A nanobody against a winged helix DNA-binding protein

The starting design was a nanobody that sat on a winged helix DNA-binding protein from Nitrososphaerota, using all three CDR loops and part of its framework.

Target sequence: MEDYLEVVYELVRRKGYATTVDISDYLNVSSPSVTSMMKKLDEKGFLRYEKYRGMSLTDEGIEVAKAMHKRHGILADFFRMIGVQNDIANEDAEGIEHHLHPETLKKLEEFVNSHKLAEKT

Starting nanobody: QVQLQESGGGLVQAGGSLRLSCAVSGITASDLMMYWYRQAPGKQRELVAIIFIDGTTRYADSAKGRFTISRDNTKNTVYLQMDNLKPEDTAVYYCNAEHDFDAYWGQGTQVTVSS

A model of the two together, with the target as the first chain:
């Protein structure tokens, strides 16, 4: 579910629209599977269909997608701080962002932010 | 049932023009997101043009300035006007529609641009 919201968010940010085809290609899943998941996310209030742009995220859907994007950024920043190359940091962040408990993510965010503040002092 | 039928493909010389049609039945075309895609042999399918429900249009960079998507509500038909055609425009062209999250496809029409 969260992966689909993040993909829709990024596609709309980058291109101004997202299609069922785009999502199917990005996630490497079948078009019927995409349609089924999009309908579930609409029922849950995370997506809607708009006349001037097609599918879009609701405010609730945007909050979930932003939280996922922020988690990715925090993890990638942490990996870069310990010396991991940009490309590898991003791949590893993508690979583990769904496998951490909220407490661990919160502590990592605090660490990353405190490190940035120490640099400015 | 929603059906999409493409027509207007064929062989044309470089610099020429074609107009593709996508006849829509089973639903009002102005309630649909409508797309034109194309796929050349051995290549990924690519988006060419979009017409949104409100009539706003968007184009891929390869199509800007040469192709025009439009909708005729009285004929329930969407068009792709293709001008100044080039050999690299050779592909099967597909119309695609979305109503909410359901997607519908035509069977495609071949466009071949000879030098």
């Amino acid at each position: 579910m969260e992966d689909y919201l993040e993909v829709v968010y990024e596609l709309v940010r980058r291109k101004g629209y997202a299609t069922t085809v785009d999502i199917s290609d990005y996630l490497n899943v079948s078009s019927p599977s995409v349609t089924s998941m999009m309908k579930k996310l609409d029922e849950k209030g995370f997506l809607r269909y708009e006349k001037y742009r097609g599918m879009s995220l609701t405010d609730e859907g945007i909050e979930v997608a932003k939280a996922m994007h922020k988690r990715h950024g925090i993890l990638a920043d942490f990996f870069r701080m310990i010396g991991v190359q940009n490309d590898i940091a991003n791949e590893d962040a993508e690979g583990i962002e769904h496998h951490l408990h909220p407490e661990t993510l919160k502590k990592l965010e605090e660490f990353v932010n405190s490190h940035k503040l120490a640099e400015k002092t | 049932q929603v059906q999409l039928q493409e027509s207007g493909g064929g062989l044309v010389q470089a610099g020429g023009s074609l107009r593709l049609s996508c006849a829509v039945s089973g639903i009002t075309a102005s309630d649909l997101m409508m797309y034109w895609y194309r796929q050349a042999p051995g290549k990924q399918r690519e988006l060419v043009a979009i017409i949104f429900i409100d009539g706003t249009t968007r184009y891929a960079d390869s199509a800007k300035g040469r192709f025009t998507i439009s909708r005729d509500n009285t004929k329930n038909t969407v068009y792709l006007q293709m001008d100044n055609l080039k050999p690299e425009d050779t592909a099967v062209y597909y119309c695609n529609a979305e109503h909410d999250f359901d997607a519908y496809w035509g069977q495609g029409t071949q466009v071949t641009v000879s030098s």

Numbering is sequential along each chain and follows no antibody scheme. All structures and changes in binding described here were predicted, not measured.

In CDR3, F101 lay among the target's M38, K39, D42, Y49 and M55, E98 hydrogen-bonded to target T20 and Y49, and D102 formed a salt bridge with target K39. CDR2 rested against the target's loop residues Y17 and K51 to R53. Y35 of CDR1 met target T19, while framework Y37 and W105 covered target V21.

With F101->Y, the modelled interaction became much stronger. The ring kept its neighbours, and the new hydroxyl hydrogen-bonded to target D42 and the backbone of target R48 and Y49. The residue also gained a backbone hydrogen bond with target T20. Satisfying polar groups around an already packed ring probably outweighed the contacts lost elsewhere. This mutant became the current lead.

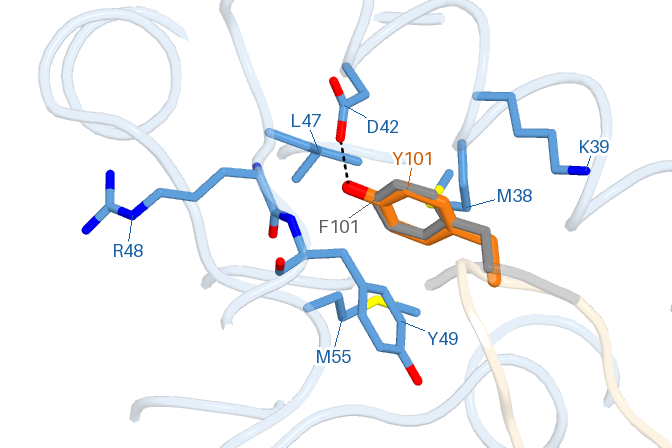
F101->Y among target M38, K39, D42, R48, Y49 and M55, with the old side chain gray, the new one orange and target residues blue. Only one of the repeated predictions is pictured each time, with dashes for its possible hydrogen bonds; only those that persist from model to model count as bonds in the text.

I53->V in CDR2 weakened the predicted interaction and was dropped. Valine, one carbon smaller, still touched target K51 and Y52, so the local contacts offered little explanation. Farther away, binder E98 lost its hydrogen bond to target Y49.

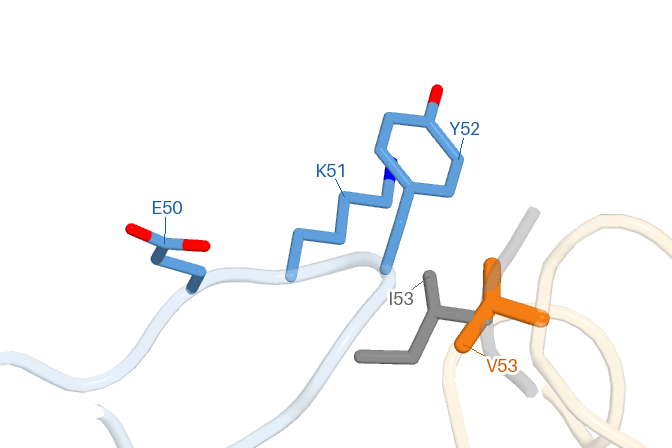
I53->V beside target E50, K51 and Y52.

Y35->N + D54->W + D102->E + A103->M made the modelled interaction far weaker. The original residues had contacted target T19, Y52, K39 and T20, respectively. The mutant could not be placed reliably on the target, so no single substitution could be blamed.

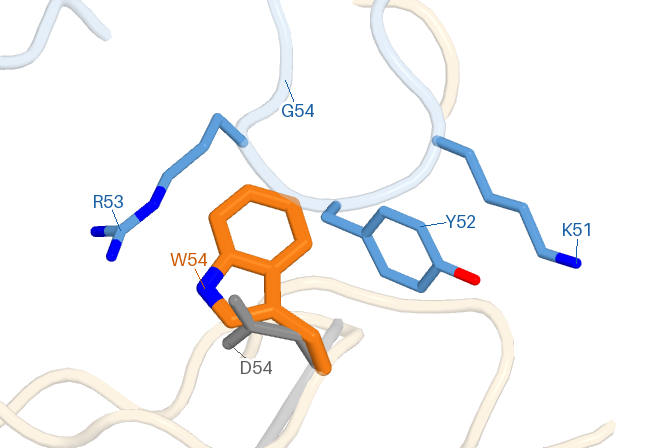
D54->W, overlaid on the earlier pose, near target K51, Y52, R53 and G54.

After T56->M in CDR2, predicted binding was weaker. Threonine had hydrogen-bonded to target R53, whereas methionine only lay against it. Nonpolar contact was apparently a poor exchange for that bond in this background, and the current lead stayed.

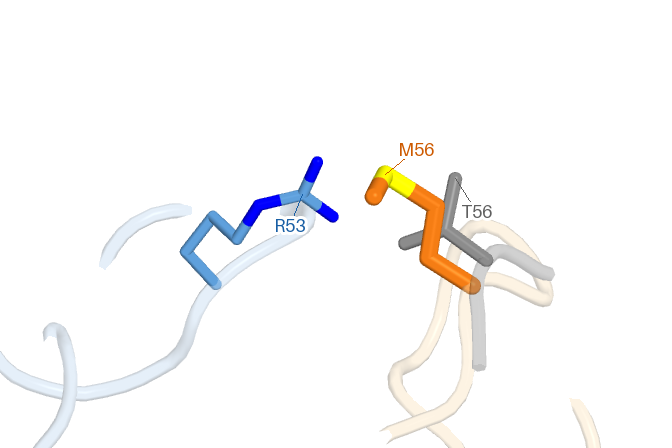
T56->M next to target R53.

Y35->H in CDR1 strengthened the modelled interaction. Tyrosine had rested on target T19, which the smaller histidine hardly reached, while binder Y37 regained the contact with target V21 that had disappeared with F101->Y. A smaller ring may have let the framework settle closer. The current lead now carried H35 and Y101.

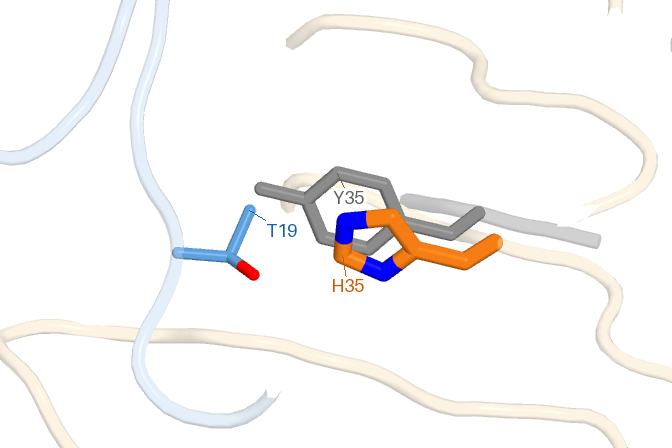
Y35->H next to target T19.

I53->V, made again on this background, left the computed interaction essentially unchanged. Isoleucine had touched target Y52, and valine touched both K51 and Y52, but binder T56 lost its hydrogen bond to target R53. The substitution was not kept, and its effect seemed to depend on the surrounding sequence.

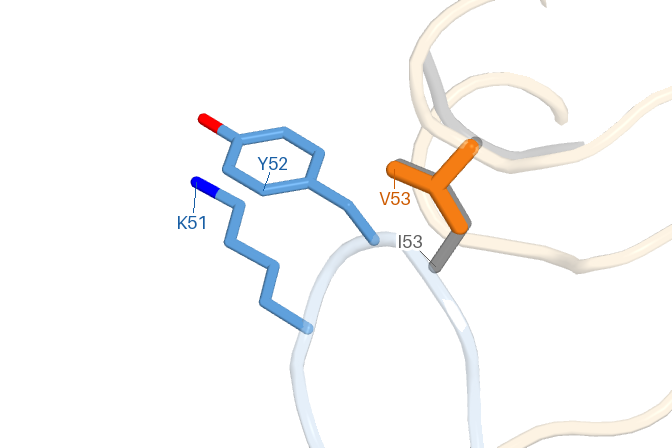
I53->V beside target K51 and Y52.

A far weaker modelled interaction followed from T56->W + E98->R + D100->E + A103->M. In the current lead, E98 hydrogen-bonded to target Y49 and to both the side chain and backbone of T20. Arginine cannot accept hydrogen bonds as a carboxylate does, which is a plausible cause, but it was not tested alone and no dependable structure emerged.

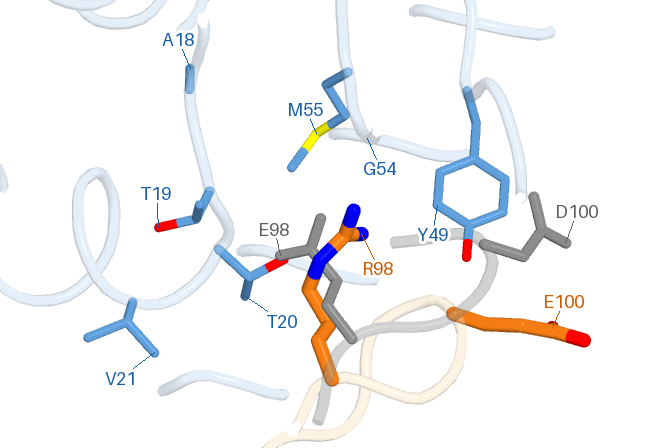
E98->R and D100->E near target T19, T20, V21, Y49 and M55.

For I53->L + R58->N + N96->D + Y101->D, predicted binding weakened sharply, and the nanobody's position was uncertain. Aspartate removed the ring that had sat against target M38, Y49 and M55, and would have put a negative charge near target D42. The other substitutions, including the loss of binder R58 beside target Y17, may also have contributed.

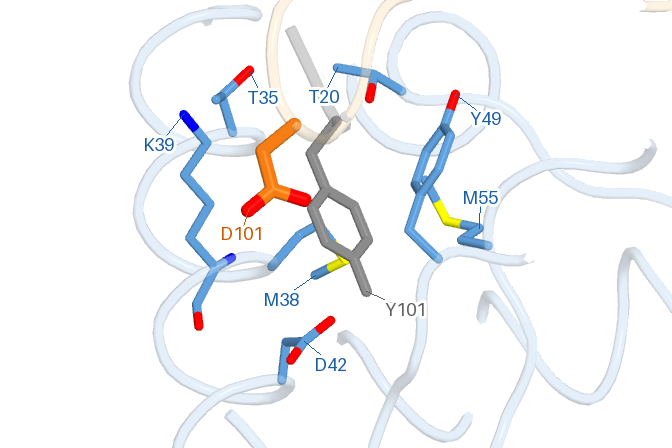
Y101->D, overlaid on the earlier pose, among target M38, K39, D42, Y49 and M55.

R58->T in CDR2 made no appreciable difference to the modelled interaction. Arginine had hydrogen-bonded to the backbone of target K15 and leaned on Y17, but it also sat near the positive charge of target R53. Threonine only grazed Y17, while binder I53 gained a backbone hydrogen bond with target Y52. That bond and the relief of repulsion may have offset the losses. R58 was retained.

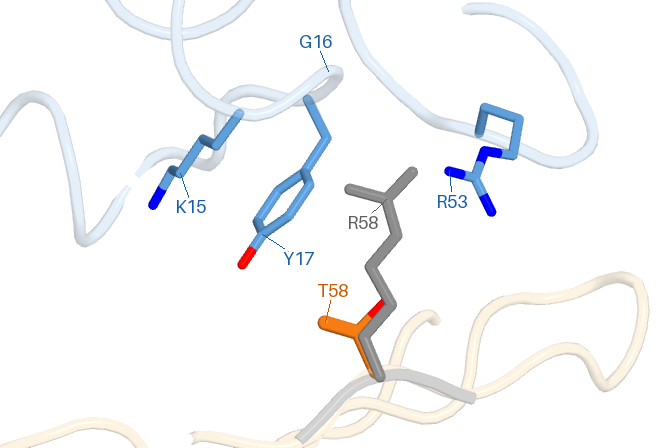
R58->T near target K15, G16, Y17 and R53.

The mutant D54->Y + T56->A + E98->Q + Y101->H had a much weaker predicted interaction and no trustworthy placement. It altered the CDR2 contacts with target Y52 and R53 together with the CDR3 hydrogen bonds to target T20, D42 and Y49. Glutamine and histidine can both form hydrogen bonds, but that ability did not suffice in this combination.

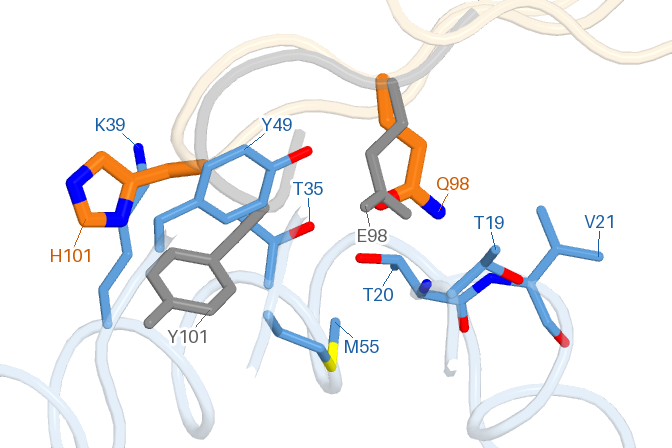
Y101->H and E98->Q, overlaid on the earlier pose, near target T20, T35, K39, Y49 and M55.

With F52->Y in CDR2, the modelled interaction got weaker. Phenylalanine had contacted both Y17 and R53 of the target, and tyrosine kept only R53. Unlike at binder position 101, the added hydroxyl found no hydrogen-bond partner on the target, and it may have shifted the ring away from Y17.

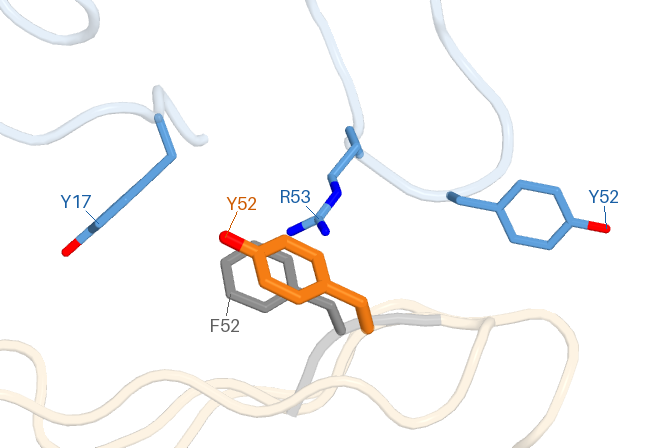
Binder F52->Y among target Y17, Y52 and R53.

Predicted binding held steady with D102->H in CDR3. The salt bridge to target K39 gave way to packing against T35 and K39, and binder D100 took over the pairing with the lysine. The nearby aspartate probably compensated for the lost charge. The substitution was not carried forward.

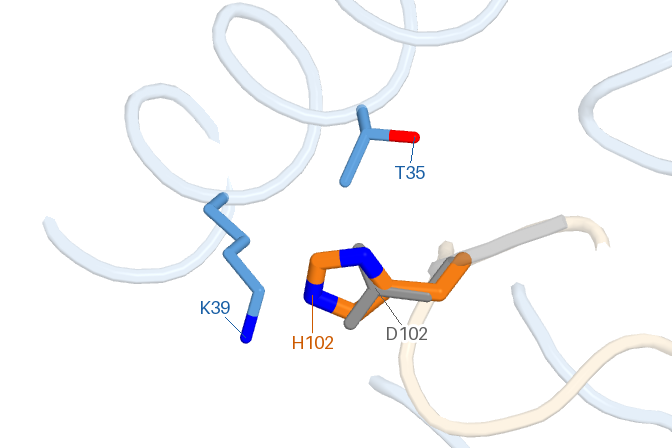
D102->H beside target T35 and K39.

H99->Y, also in CDR3, gave a weaker computed interaction. Both rings only brushed target Y49, so the direct contacts did not explain the result. Binder F52 lost its contact with target R53, which hinted at an indirect effect on CDR2.

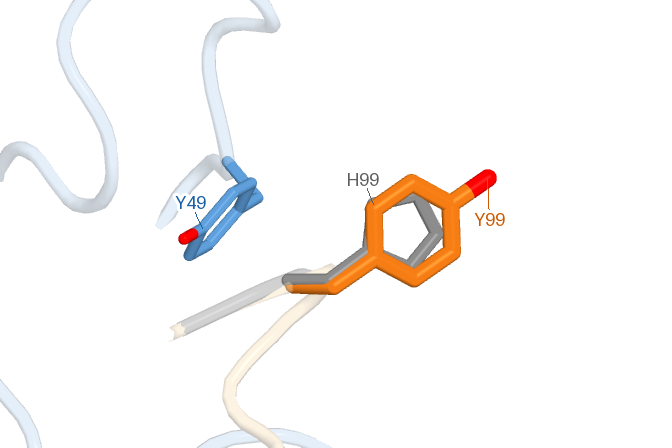
H99->Y next to target Y49.

I53->P + E98->L + D100->G + Y101->F greatly weakened the modelled interaction, leaving no reliable bound arrangement. Leucine and phenylalanine lack the polar groups that had bonded to target T20, D42 and Y49, while proline and glycine could have changed the shapes of the loops. These effects could not be separated.

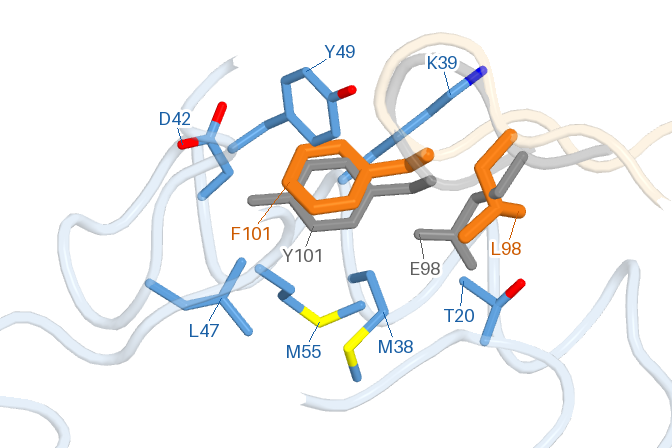
Y101->F and E98->L among target T20, M38, K39, D42, Y49 and M55.

With R58->Y + E98->Y + Y101->V + D102->Y, the predicted interaction was far weaker, and the binding geometry was unresolved. The acidic partners of target T20 and K39 became bulky rings, and valine was probably too short to fill the space Y101 had occupied. Adding aromatic residues elsewhere did not make up for the combined losses.

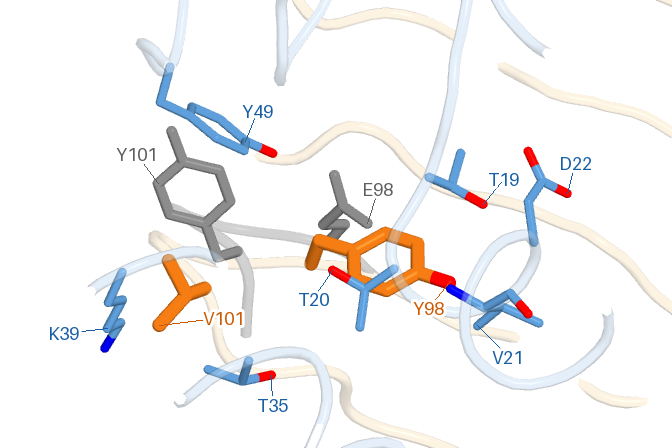
Y101->V and E98->Y, overlaid on the earlier pose, near target T19, T20, T35, K39 and Y49.

I53->V + T56->M + N96->G + A103->L made the modelled interaction stronger and became the current lead. In CDR3, leucine reached target V21 as well as the T20 that alanine had touched, while glycine gave up only a marginal contact with V21. In CDR2, V53 gained a backbone hydrogen bond with target Y52, M56 traded a hydrogen bond to target R53 for packing, and binder D54 formed a salt bridge with that arginine. Neither I53->V nor T56->M had helped alone, so the gain may have come from the CDR3 pair or from the substitutions acting together.

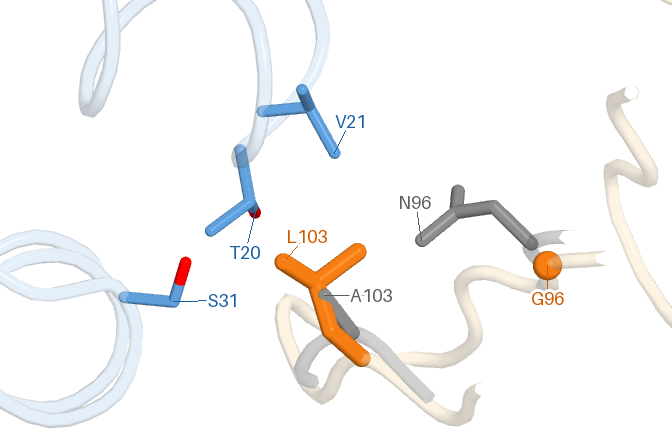
A103->L and N96->G near target T20, V21 and S31.

That mutant was the best design overall, carrying Y35->H + I53->V + T56->M + N96->G + F101->Y + A103->L. Its modelled interaction was much stronger than the starting design's, and its interface was predicted with moderate confidence.

Final nanobody: QVQLQESGGGLVQAGGSLRLSCAVSGITASDLMMHWYRQAPGKQRELVAIIFVDGMTRYADSAKGRFTISRDNTKNTVYLQMDNLKPEDTAVYYCGAEHDYDLYWGQGTQVTVSS

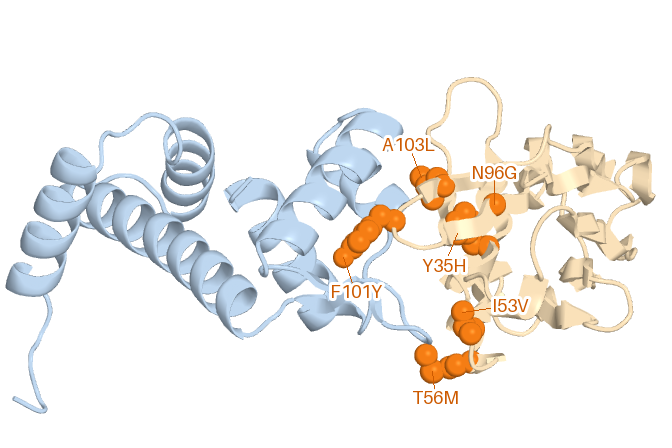
The final complex, with the target pale blue, the binder pale orange and side chains that differ from the start as orange spheres.

The predictions favor a binder anchored by CDR3. The clearest preference is for tyrosine at 101, with its ring against target M38, Y49 and M55 and its hydroxyl bonded to D42 and the nearby backbone. The models also support glutamate at 98 for target T20 and Y49, although it was never replaced alone, and an acidic residue at 102 or 100 for target K39. Target V21 appears to suit nonpolar cover from binder Y37, L103 and W105, and histidine is preferred to tyrosine at binder position 35.

In CDR2, the predictions favor phenylalanine at 52, spanning target Y17 and R53, and the best design paired binder D54 with that arginine. Position 58 tolerated threonine, while V53 and M56 were favored only in combination with G96 and L103. The models argue against tyrosine at binder positions 52 and 99, and against sweeping changes that remove E98 or Y101, since every such mutant had far weaker predicted binding.